# Reading a nanobody interface on a winged helix-turn-helix domain

A glutamate juts from one helix of the target, bringing a negative charge to the edge of an otherwise greasy patch of valines and leucines. The target is a winged helix-turn-helix domain-containing protein from Bacteroidota, and the binder is a nanobody. All structures and binding changes described here were computed, not measured.

Target sequence: MREFIARVRVIFRRNEEKARYSSPQSAQIIIAGLEIDVDKRKVMLRGERIELSPREFELIVLLASNPCRSYSRKQLLSLVWGYDFEGYEHTVNTRINRLRGKIETDVSSPTFILTTWGIGYRFNEEL

Starting nanobody sequence: EVQLVESGGGLVQAGGSLRLSCVASGIILGIHVLAWYRQPPGNERDWVATIFFQNKQYADSVKGRFTVSRDNAKNTLYLQMNSLEPEDTATYYCWDENEKIWGQGTLVTVSS

The predicted pose of the binder on its target:
């Protein structure tokens, strides 16, 4: 049984009746009041628009699109910042903290973006 | 059903070019971490390139010669391979990191 209901929902923007094999023009991630429209780079949380920096947006999309996976700081640097060298892991922590400040009701008890101690960060798979 | 189907492989002379395609069905590639791997004859599968949004990474052996890209409207991942060398001979696979699936592969043979 799929327990994670925040599946990416396909939204066809043109010729929906003719979009048999066409790729979606945009993707949405919807979970626990968080709504992410990837094409419009728009994030809503319980009806309120949340403004994210480009890095924060890509970070939440990465995490939320694969909630069963913990990402190390090195992996996040590589995937989101394009860095393939060490020494900049603190950048990830700083950005995660800023992202949490924008989407978590209580940053000391996060519910969307969880820490996997000893490894890195993950999106909560149990929302 | 989620599937990845590669195409565009073939026989090419050294110095030539090929463009590989990986068409996805059942998923939205535009928000996934996607990669190309290759398996030379008799060897292990080696990483070639990764793409996430506008962020691209390449193995040192292909930097400057290969370009990964995607077309979200066609749900297709591409690998443009230029200045091909005999050492590039391999079966090329696309990989979706989010779904943990491989395509079936497409053979590229580079002759001297």
């Amino acid at each position: 049984m799929r327990e994670f209901i925040a599946r990416v929902r396909v939204i066809f923007r043109r010729n929906e009746e003719k979009a048999r094999y066409s790729s979606p023009q945009s993707a949405q991630i919807i979970i626990a009041g968080l709504e992410i429209d990837v094409d419009k780079r728009k994030v809503m949380l319980r009806g309120e628009r949340i403004e994210l920096s480009p890095r924060e947006f890509e970070l939440i999309v990465l995490l939320a699109s694969n909630p069963c996976r913990s990402y190390s700081r090195k992996q996040l640097l590589s995937l989101v910042w394009g860095y393939d060298f060490e020494g900049y892991e603190h950048t990830v922590n700083t950005r995660i903290n800023r992202l949490r400040g924008k989407i978590e009701t209580d940053v000391s008890s996060p519910t969307f973006i969880l820490t996997t101690w000893g490894i890195g960060y993950r999106f909560n798979e149990e929302l | 059903e989620v599937q990845l189907v590669e195409s565009g492989g073939g026989l090419v002379q050294a110095g030539g070019s090929l463009r590989l395609s990986c068409v996805a069905s059942g998923i939205i590639l535009g928000i996934h971490v996607l990669a190309w791997y290759r398996q030379p004859p008799g060897n292990e599968r080696d990483w070639v390139a990764t793409i996430f949004f506008q962020n691209k990474q390449y193995a040192d052996s292909v930097k400057g010669r290969f370009t990964v890209s995607r077309d979200n409207a066609k749900n297709t991942l591409y690998l443009q391979m230029n200045s091909l060398e005999p050492e590039d001979t391999a079966t090329y696979y696309c990989w979706d990191e989010n779904e943990k699936i491989w395509g079936q592969g497409t053979l590229v043979t580079v002759s001297s």

Residues are numbered sequentially along each chain, without an antibody numbering scheme. All substitutions were in the nanobody, and each mutant was built on and compared with the running best.

In the starting model, the nanobody's first binding loop, CDR1, lay against the target's Val10, Ala27, Val38, Val61 and Leu79. CDR2 surrounded the glutamate, Glu58, and reached the target's Ser78 to Val80. CDR3 met the target's Ser65, Asn66 and Arg69.

## The edge of CDR3

The first mutant carried Glu99Gln, which removed the charge from a residue with no steady target contact. Predicted affinity increased, and this became the running best. Gln99 made no lasting contact either, but the pose shifted, and the binder's Ile28 and Gln57 lost their packing on the target's Val10 and Ser78, respectively. The contacts do not explain the gain.

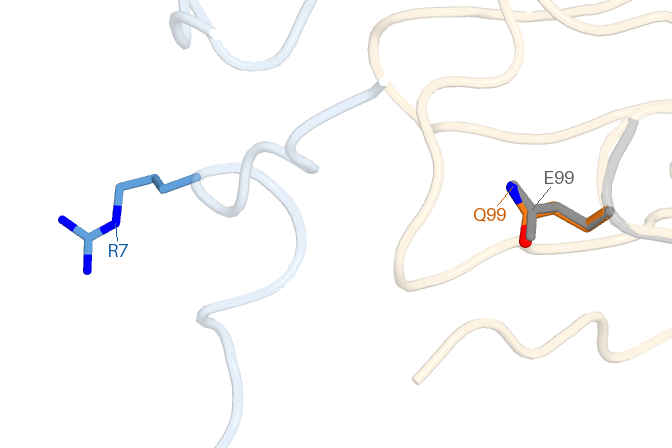
Glu99Gln is shown near the target's Arg7, with the old side chain gray, the new one orange and target residues blue, as in all the close-ups. Dashes in these pictures mark polar contacts in a single prediction; the text counts only contacts that most of the models share.

## CDR1 and CDR2 at the hydrophobic patch

Ile28Pro/Val33Tyr replaced two CDR1 residues that rested on the target's Ala27 and Leu79, respectively. The pair was predicted to diminish binding sharply and was dropped. No reliable pose emerged. Proline restricts the backbone and tyrosine needs much more room than valine, so either could have been responsible.

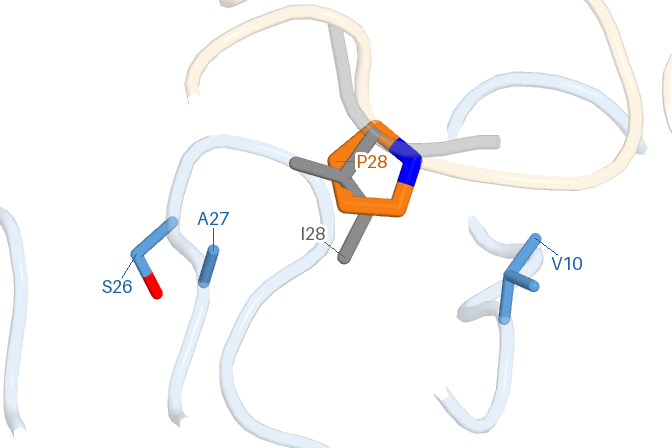
Ile28Pro is laid onto the earlier design's pose beside the target's Val10, Ser26 and Ala27.

Phe52His changed a CDR2 ring that packed against the target's Glu58 and Leu62. This mutant came out far behind in the prediction and could not be placed on the target with confidence. Histidine is also aromatic, but it is smaller and more polar, and probably a poor partner for a leucine surface.

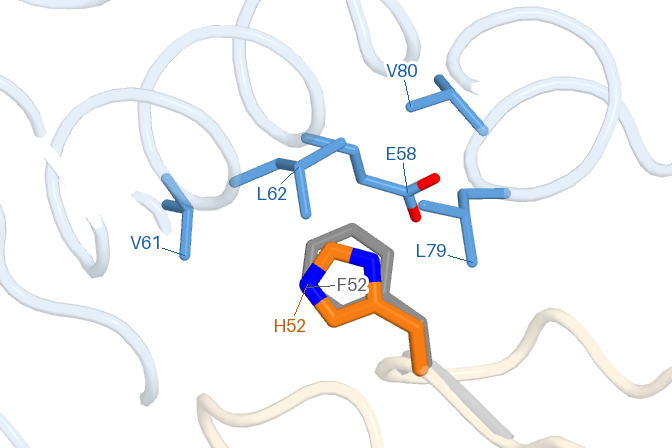
Phe52His is overlaid on the earlier pose among the target's Glu58, Val61, Leu62, Leu79 and Val80.

Next door, Phe53Trp enlarged a side chain that touched the target's Val38, Phe57, Glu58 and Val61. Predicted affinity fell steeply, and phenylalanine stayed. The binding mode became uncertain, perhaps because the space between these residues could not take tryptophan's double ring.

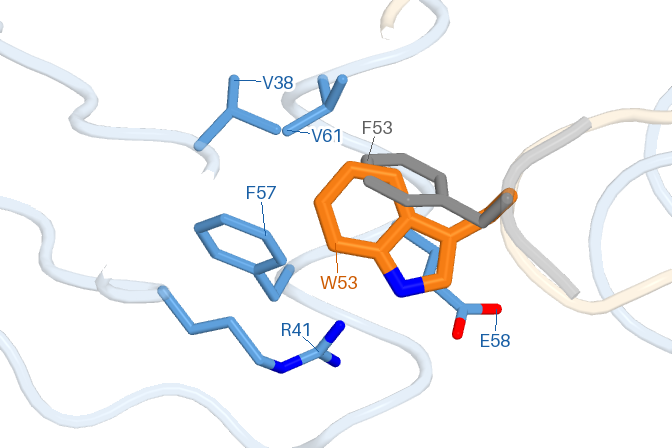
Phe53Trp is shown with the target's Val38, Arg41, Phe57, Glu58 and Val61.

Ile31Leu/Phe52Val/Lys100Arg altered all three loops. Ile31 had packed on the target's Ala27, Val38 and Val61, Phe52 on Glu58 and Leu62, and Lys100 had sat near the similarly charged Arg69. The combination was predicted to destabilize the complex severely and was discarded. It gave no dependable pose. Loss of the ring at 52 was a plausible cause, though this mutant could not separate the three substitutions.

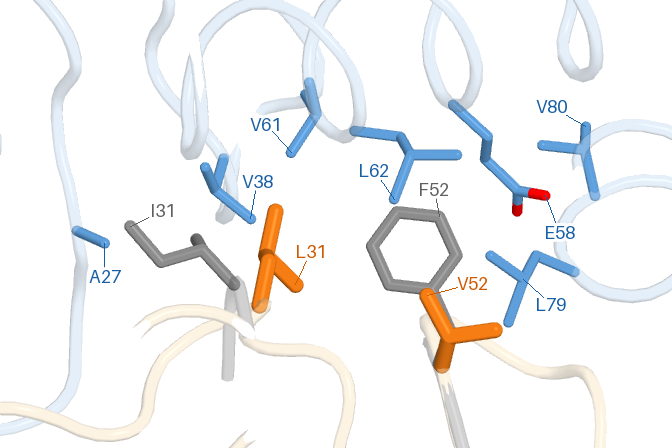
Ile31Leu and Phe52Val are laid onto the earlier pose, with target residues including Val38, Val61 and Leu62.

Gly30Arg/Phe53Leu added a long, positive side chain where glycine had made no steady contact, and shrank the residue lying on the target's Val38, Phe57, Glu58 and Val61. It was predicted to boost binding and became the running best.

In a shifted pose, Arg30 formed a salt bridge with the target's Asp39, packed on that residue and Phe12, and hydrogen-bonded to the backbone of Gln25. Leu53 still touched Glu58 and Val61. The binder's Ile31 gained the target's Ile29 and Ser65, while Ile28 traded Ala27 for Phe12. The arginine's reach, an easier fit for leucine, or both may have helped.

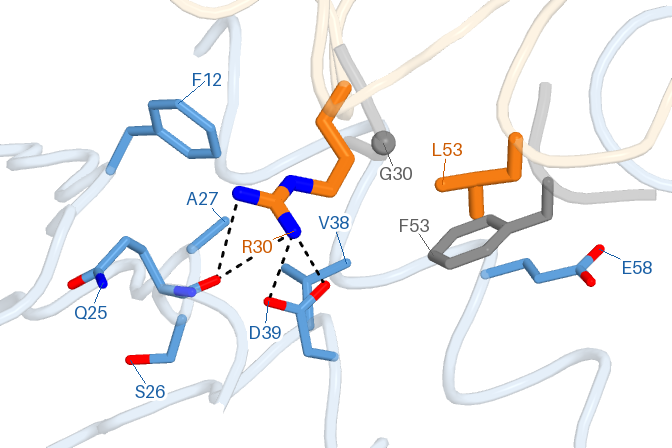
Gly30Arg and Phe53Leu are shown with target residues including Phe12, Gln25, Asp39 and Glu58.

## Around the target's Ser65

Asn98Thr replaced a CDR3 residue that hydrogen-bonded to the target's Ser65. The substitution was expected to reduce affinity and was not kept. Thr98 packed on the target's Asn66 but lacked the hydrogen bond. Its short, branched side chain probably could not put a polar group where the asparagine amide had been.

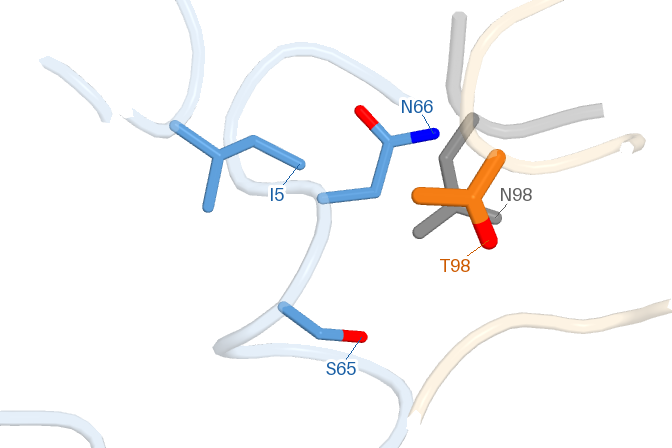
Asn98Thr is shown beside the target's Ile5, Ser65 and Asn66.

Ile31Leu/Ile101Val combined two conservative substitutions. Ile31 had touched the target's Val10, Ile29, Val38, Val61 and Ser65, whereas Ile101 had no steady contact. Predicted affinity was essentially unchanged, so the running best stood. The pose moved, leaving Leu31 against Ala27 and Val38 with a backbone hydrogen bond to Ser65, and Val101 still out of contact. The new interactions may simply have offset the lost packing.

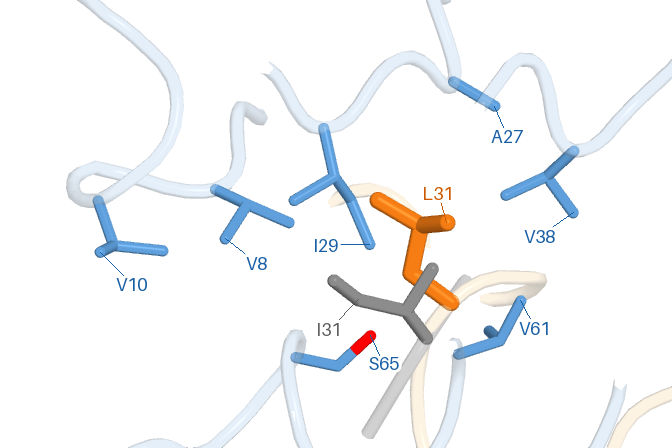
Ile31Leu is shown among target residues including Val10, Ala27, Ile29, Val38 and Ser65.

Ile31Leu/Leu34Thr/Gln54Glu made the same change at 31 with different companions. Leu34 had no steady target contact, and Gln54 only grazed the target's Arg41. This mutant came out ahead in the prediction, and all three substitutions were carried forward.

Leu31 packed on the target's Ala27, Ile29 and Val38 and made the backbone hydrogen bond to Ser65. The binder's Asn98 gained packing on Asn66, while Ile28 lost Phe12. Neither Thr34 nor Glu54 touched the target steadily. They might have acted through loop shape or longer-range charge attraction, but no single substitution could be credited.

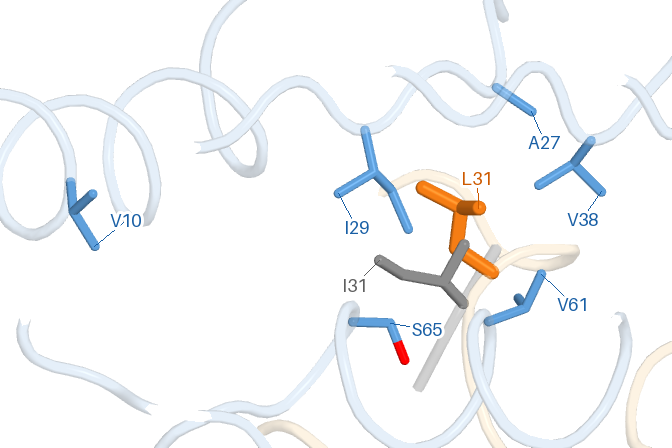
Ile31Leu is shown with the target's Val10, Ala27, Ile29, Val38, Val61 and Ser65.

Gly26Ser/Asn98Arg changed a glycine with no steady contact and the asparagine that met the target's Ser65 and Asn66. Predicted affinity decreased greatly, and the mutant was set aside. Ser26 stayed out of contact, while Arg98 packed on both target residues and hydrogen-bonded to the Ser65 backbone. However, the pose shifted and the binder's Leu31 lost the target's Ile29. The bulky arginine may have displaced the loops, although losing glycine's flexibility could also have mattered.

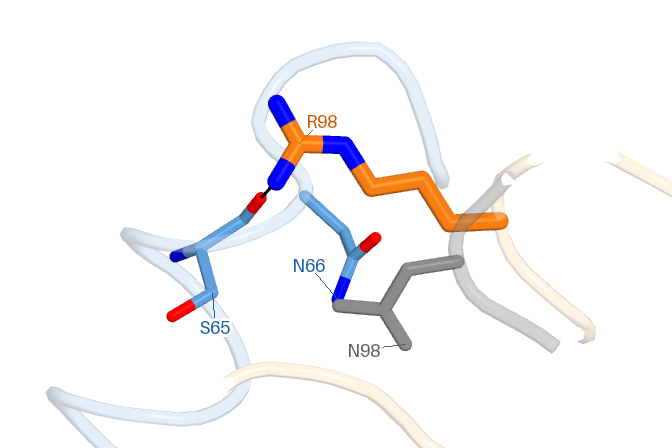
Asn98Arg is shown against the target's Ser65 and Asn66.

## CDR2 beside the target's Leu79 and Leu62

Thr50Arg lengthened a residue that only brushed the target's Leu79. The mutant came out about level in the prediction and was not adopted. Arg50 packed on Leu79 and hydrogen-bonded to the target's Ser78. The cost of immobilizing a flexible, charged side chain and stripping away its water may have cancelled those gains.

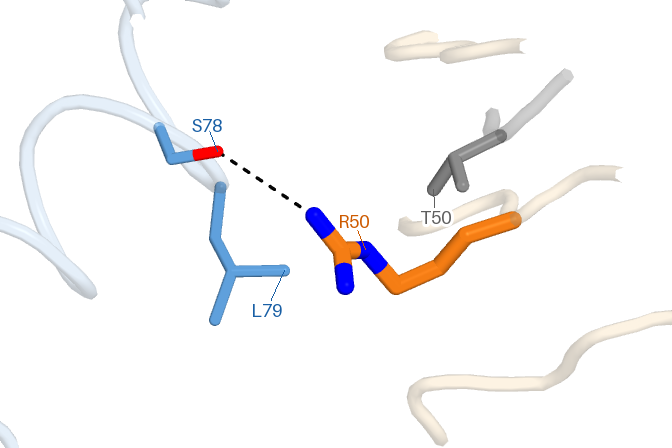
Thr50Arg is shown next to the target's Ser78 and Leu79.

Phe52Val was then tried alone, with the ring now resting on the target's Val61 and Leu62. It was expected to reduce affinity drastically, and Phe52 was retained. No trustworthy pose was found. Valine is hydrophobic but probably too short to fill the space, and this substitution could by itself have accounted for the earlier triple mutant that contained it.

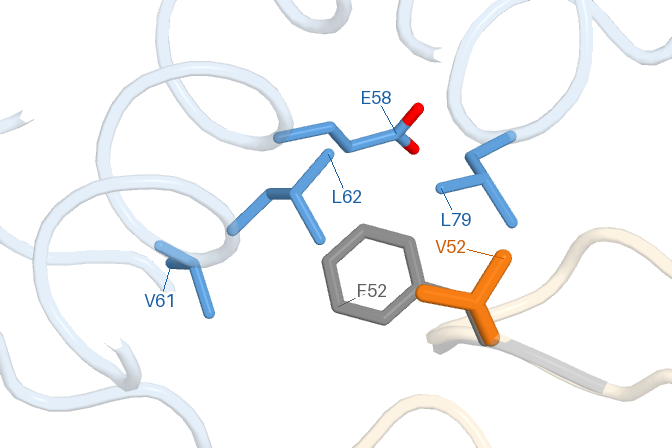
Phe52Val is overlaid on the earlier pose with the target's Glu58, Val61, Leu62 and Leu79.

## CDR3 and the target's Arg69

Glu97Lys reversed the charge of a residue that packed on the target's Arg69 and formed a salt bridge with it. The reversal was predicted to destabilize the complex and was not carried forward. The pose shifted, and Lys97 lay close to Arg69, like charge facing like. Replacing attraction with repulsion was the likely cause.

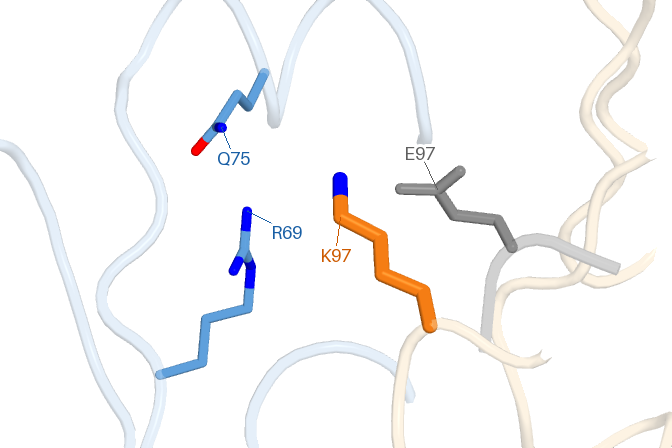
Glu97Lys is shown with the target's Arg69 and Gln75.

Gln99Asn shortened a side chain that had no steady target contact. Predicted binding hardly changed, so glutamine remained. The pose moved, but Asn99 found no lasting partner either. Since both amides did about equally well, the earlier gain at this position may have come from removing the negative charge.

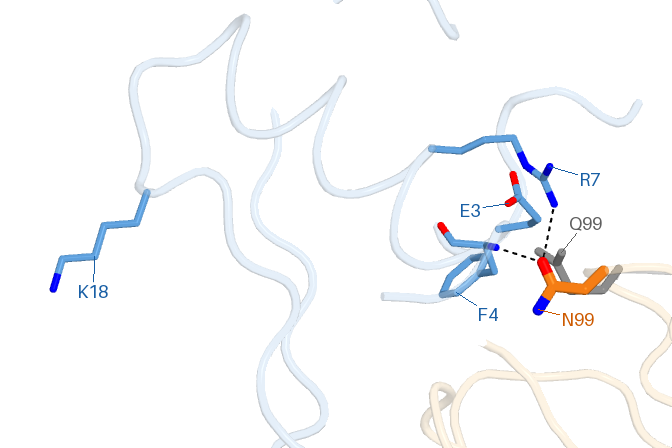
Gln99Asn is shown near the target's Glu3, Phe4, Arg7 and Lys18.

## CDR1 and its CDR2 neighbor

Ile27Asn/Phe52Leu made a noncontacting CDR1 residue polar and put leucine in place of the ring on the target's Val61 and Leu62. The pair fell far behind in the prediction and was dropped. Its placement on the target was uncertain. Leucine may not have reproduced the broad, flat face of phenylalanine, though an effect of Asn27 on the loop could not be excluded.

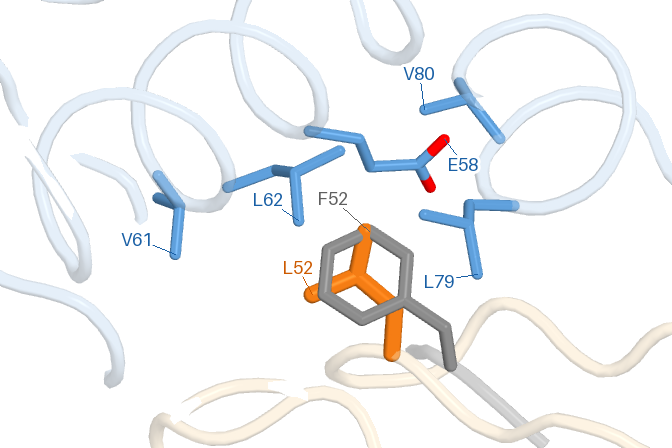
Phe52Leu is laid onto the earlier pose among the target's Glu58, Val61, Leu62, Leu79 and Val80.

Arg30Thr removed a side chain that, in the running best, formed a salt bridge with the target's Asp39, packed on it and Ala27, and hydrogen-bonded to the Gln25 backbone. Predicted affinity stayed about the same, and arginine was kept. Thr30 packed on Ala27 and Val38 without those polar bonds. The salt bridge was therefore apparently dispensable, perhaps because compact packing could stand in for it.

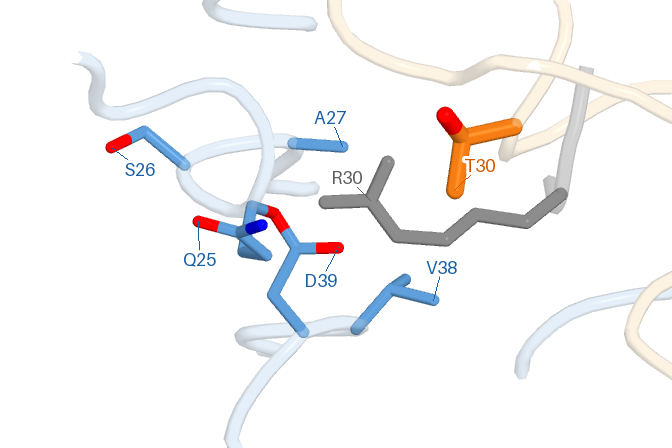
Arg30Thr is shown with the target's Gln25, Ser26, Ala27, Val38 and Asp39.

Arg30Thr/Leu31Val/Phe52Asp repeated that substitution, shortened the leucine on the target's Ala27, Ile29 and Val38, and placed an acid where the ring had met Val61 and Leu62. It was predicted to diminish binding severely and was discarded. No convincing pose remained. Thr30 had been tolerated alone, so suspicion fell mainly on a charge forced against a hydrophobic surface near the target's Glu58, with Val31 possibly contributing.

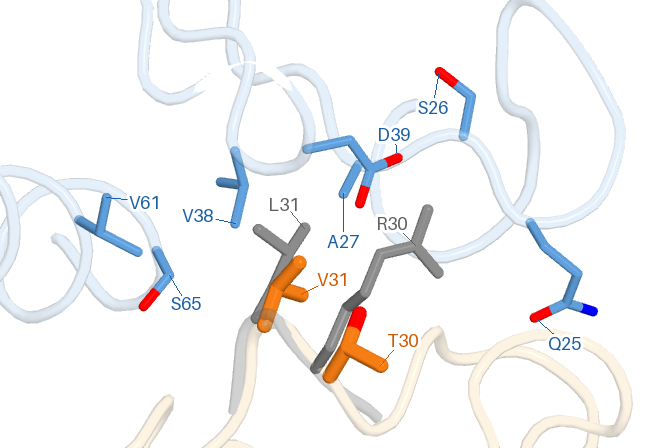
Arg30Thr and Leu31Val are overlaid on the earlier pose, with target residues including Ala27, Val38, Asp39 and Val61.

## The whole interface

The best design overall carried Gly30Arg/Ile31Leu/Leu34Thr/Phe53Leu/Gln54Glu/Glu99Gln. It came out far ahead of the starting nanobody in the prediction, and its interface was modelled with confidence.

Final nanobody sequence: EVQLVESGGGLVQAGGSLRLSCVASGIILRLHVTAWYRQPPGNERDWVATIFLENKQYADSVKGRFTVSRDNAKNTLYLQMNSLEPEDTATYYCWDENQKIWGQGTLVTVSS

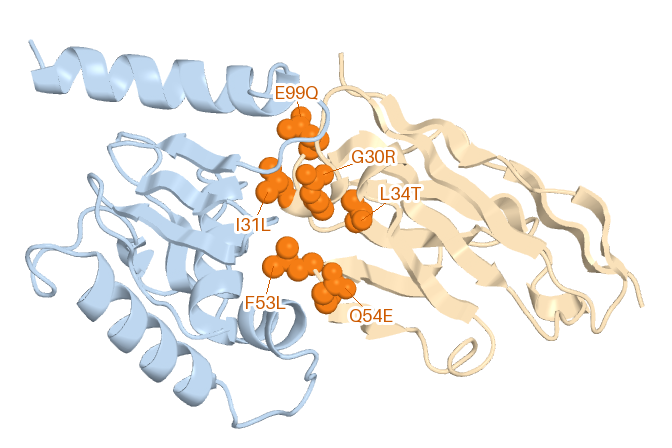
The final complex is shown with the target pale blue, the binder pale orange and side chains that differ from the start as orange spheres.

## What the predictions favor against this target

The predictions favored a closely fitted hydrophobic center. Above all, that meant phenylalanine at binder position 52, against the target's Val61 and Leu62, since every mutant that replaced it lost a reliable pose. Leucine or phenylalanine suited position 53, beside the target's Glu58 and Val61, and leucine or isoleucine suited position 31, near Ile29 and Val38. The binder's Ile28 and Val33 added packing on Ala27 and Leu79, though neither was tested alone.

Around this center, the models favored matched polar groups: an acid at binder position 97 for the target's Arg69, asparagine at 98 for Ser65, and a neutral amide at 99. The binder's Asn55 hydrogen-bonded to the target's Glu58 and the backbone of Leu79 and Val80, and its Gln57 to Ser78, but neither was varied. Positions 30 and 50 each accepted arginine or threonine.

The predictions argued against smaller or more polar residues at 52, tryptophan at 53, lysine at 97, and threonine or possibly arginine at 98. They also cautioned against judging a substitution by its contacts alone, because a new hydrogen bond did not always raise predicted affinity, and a residue with no steady contact sometimes changed it.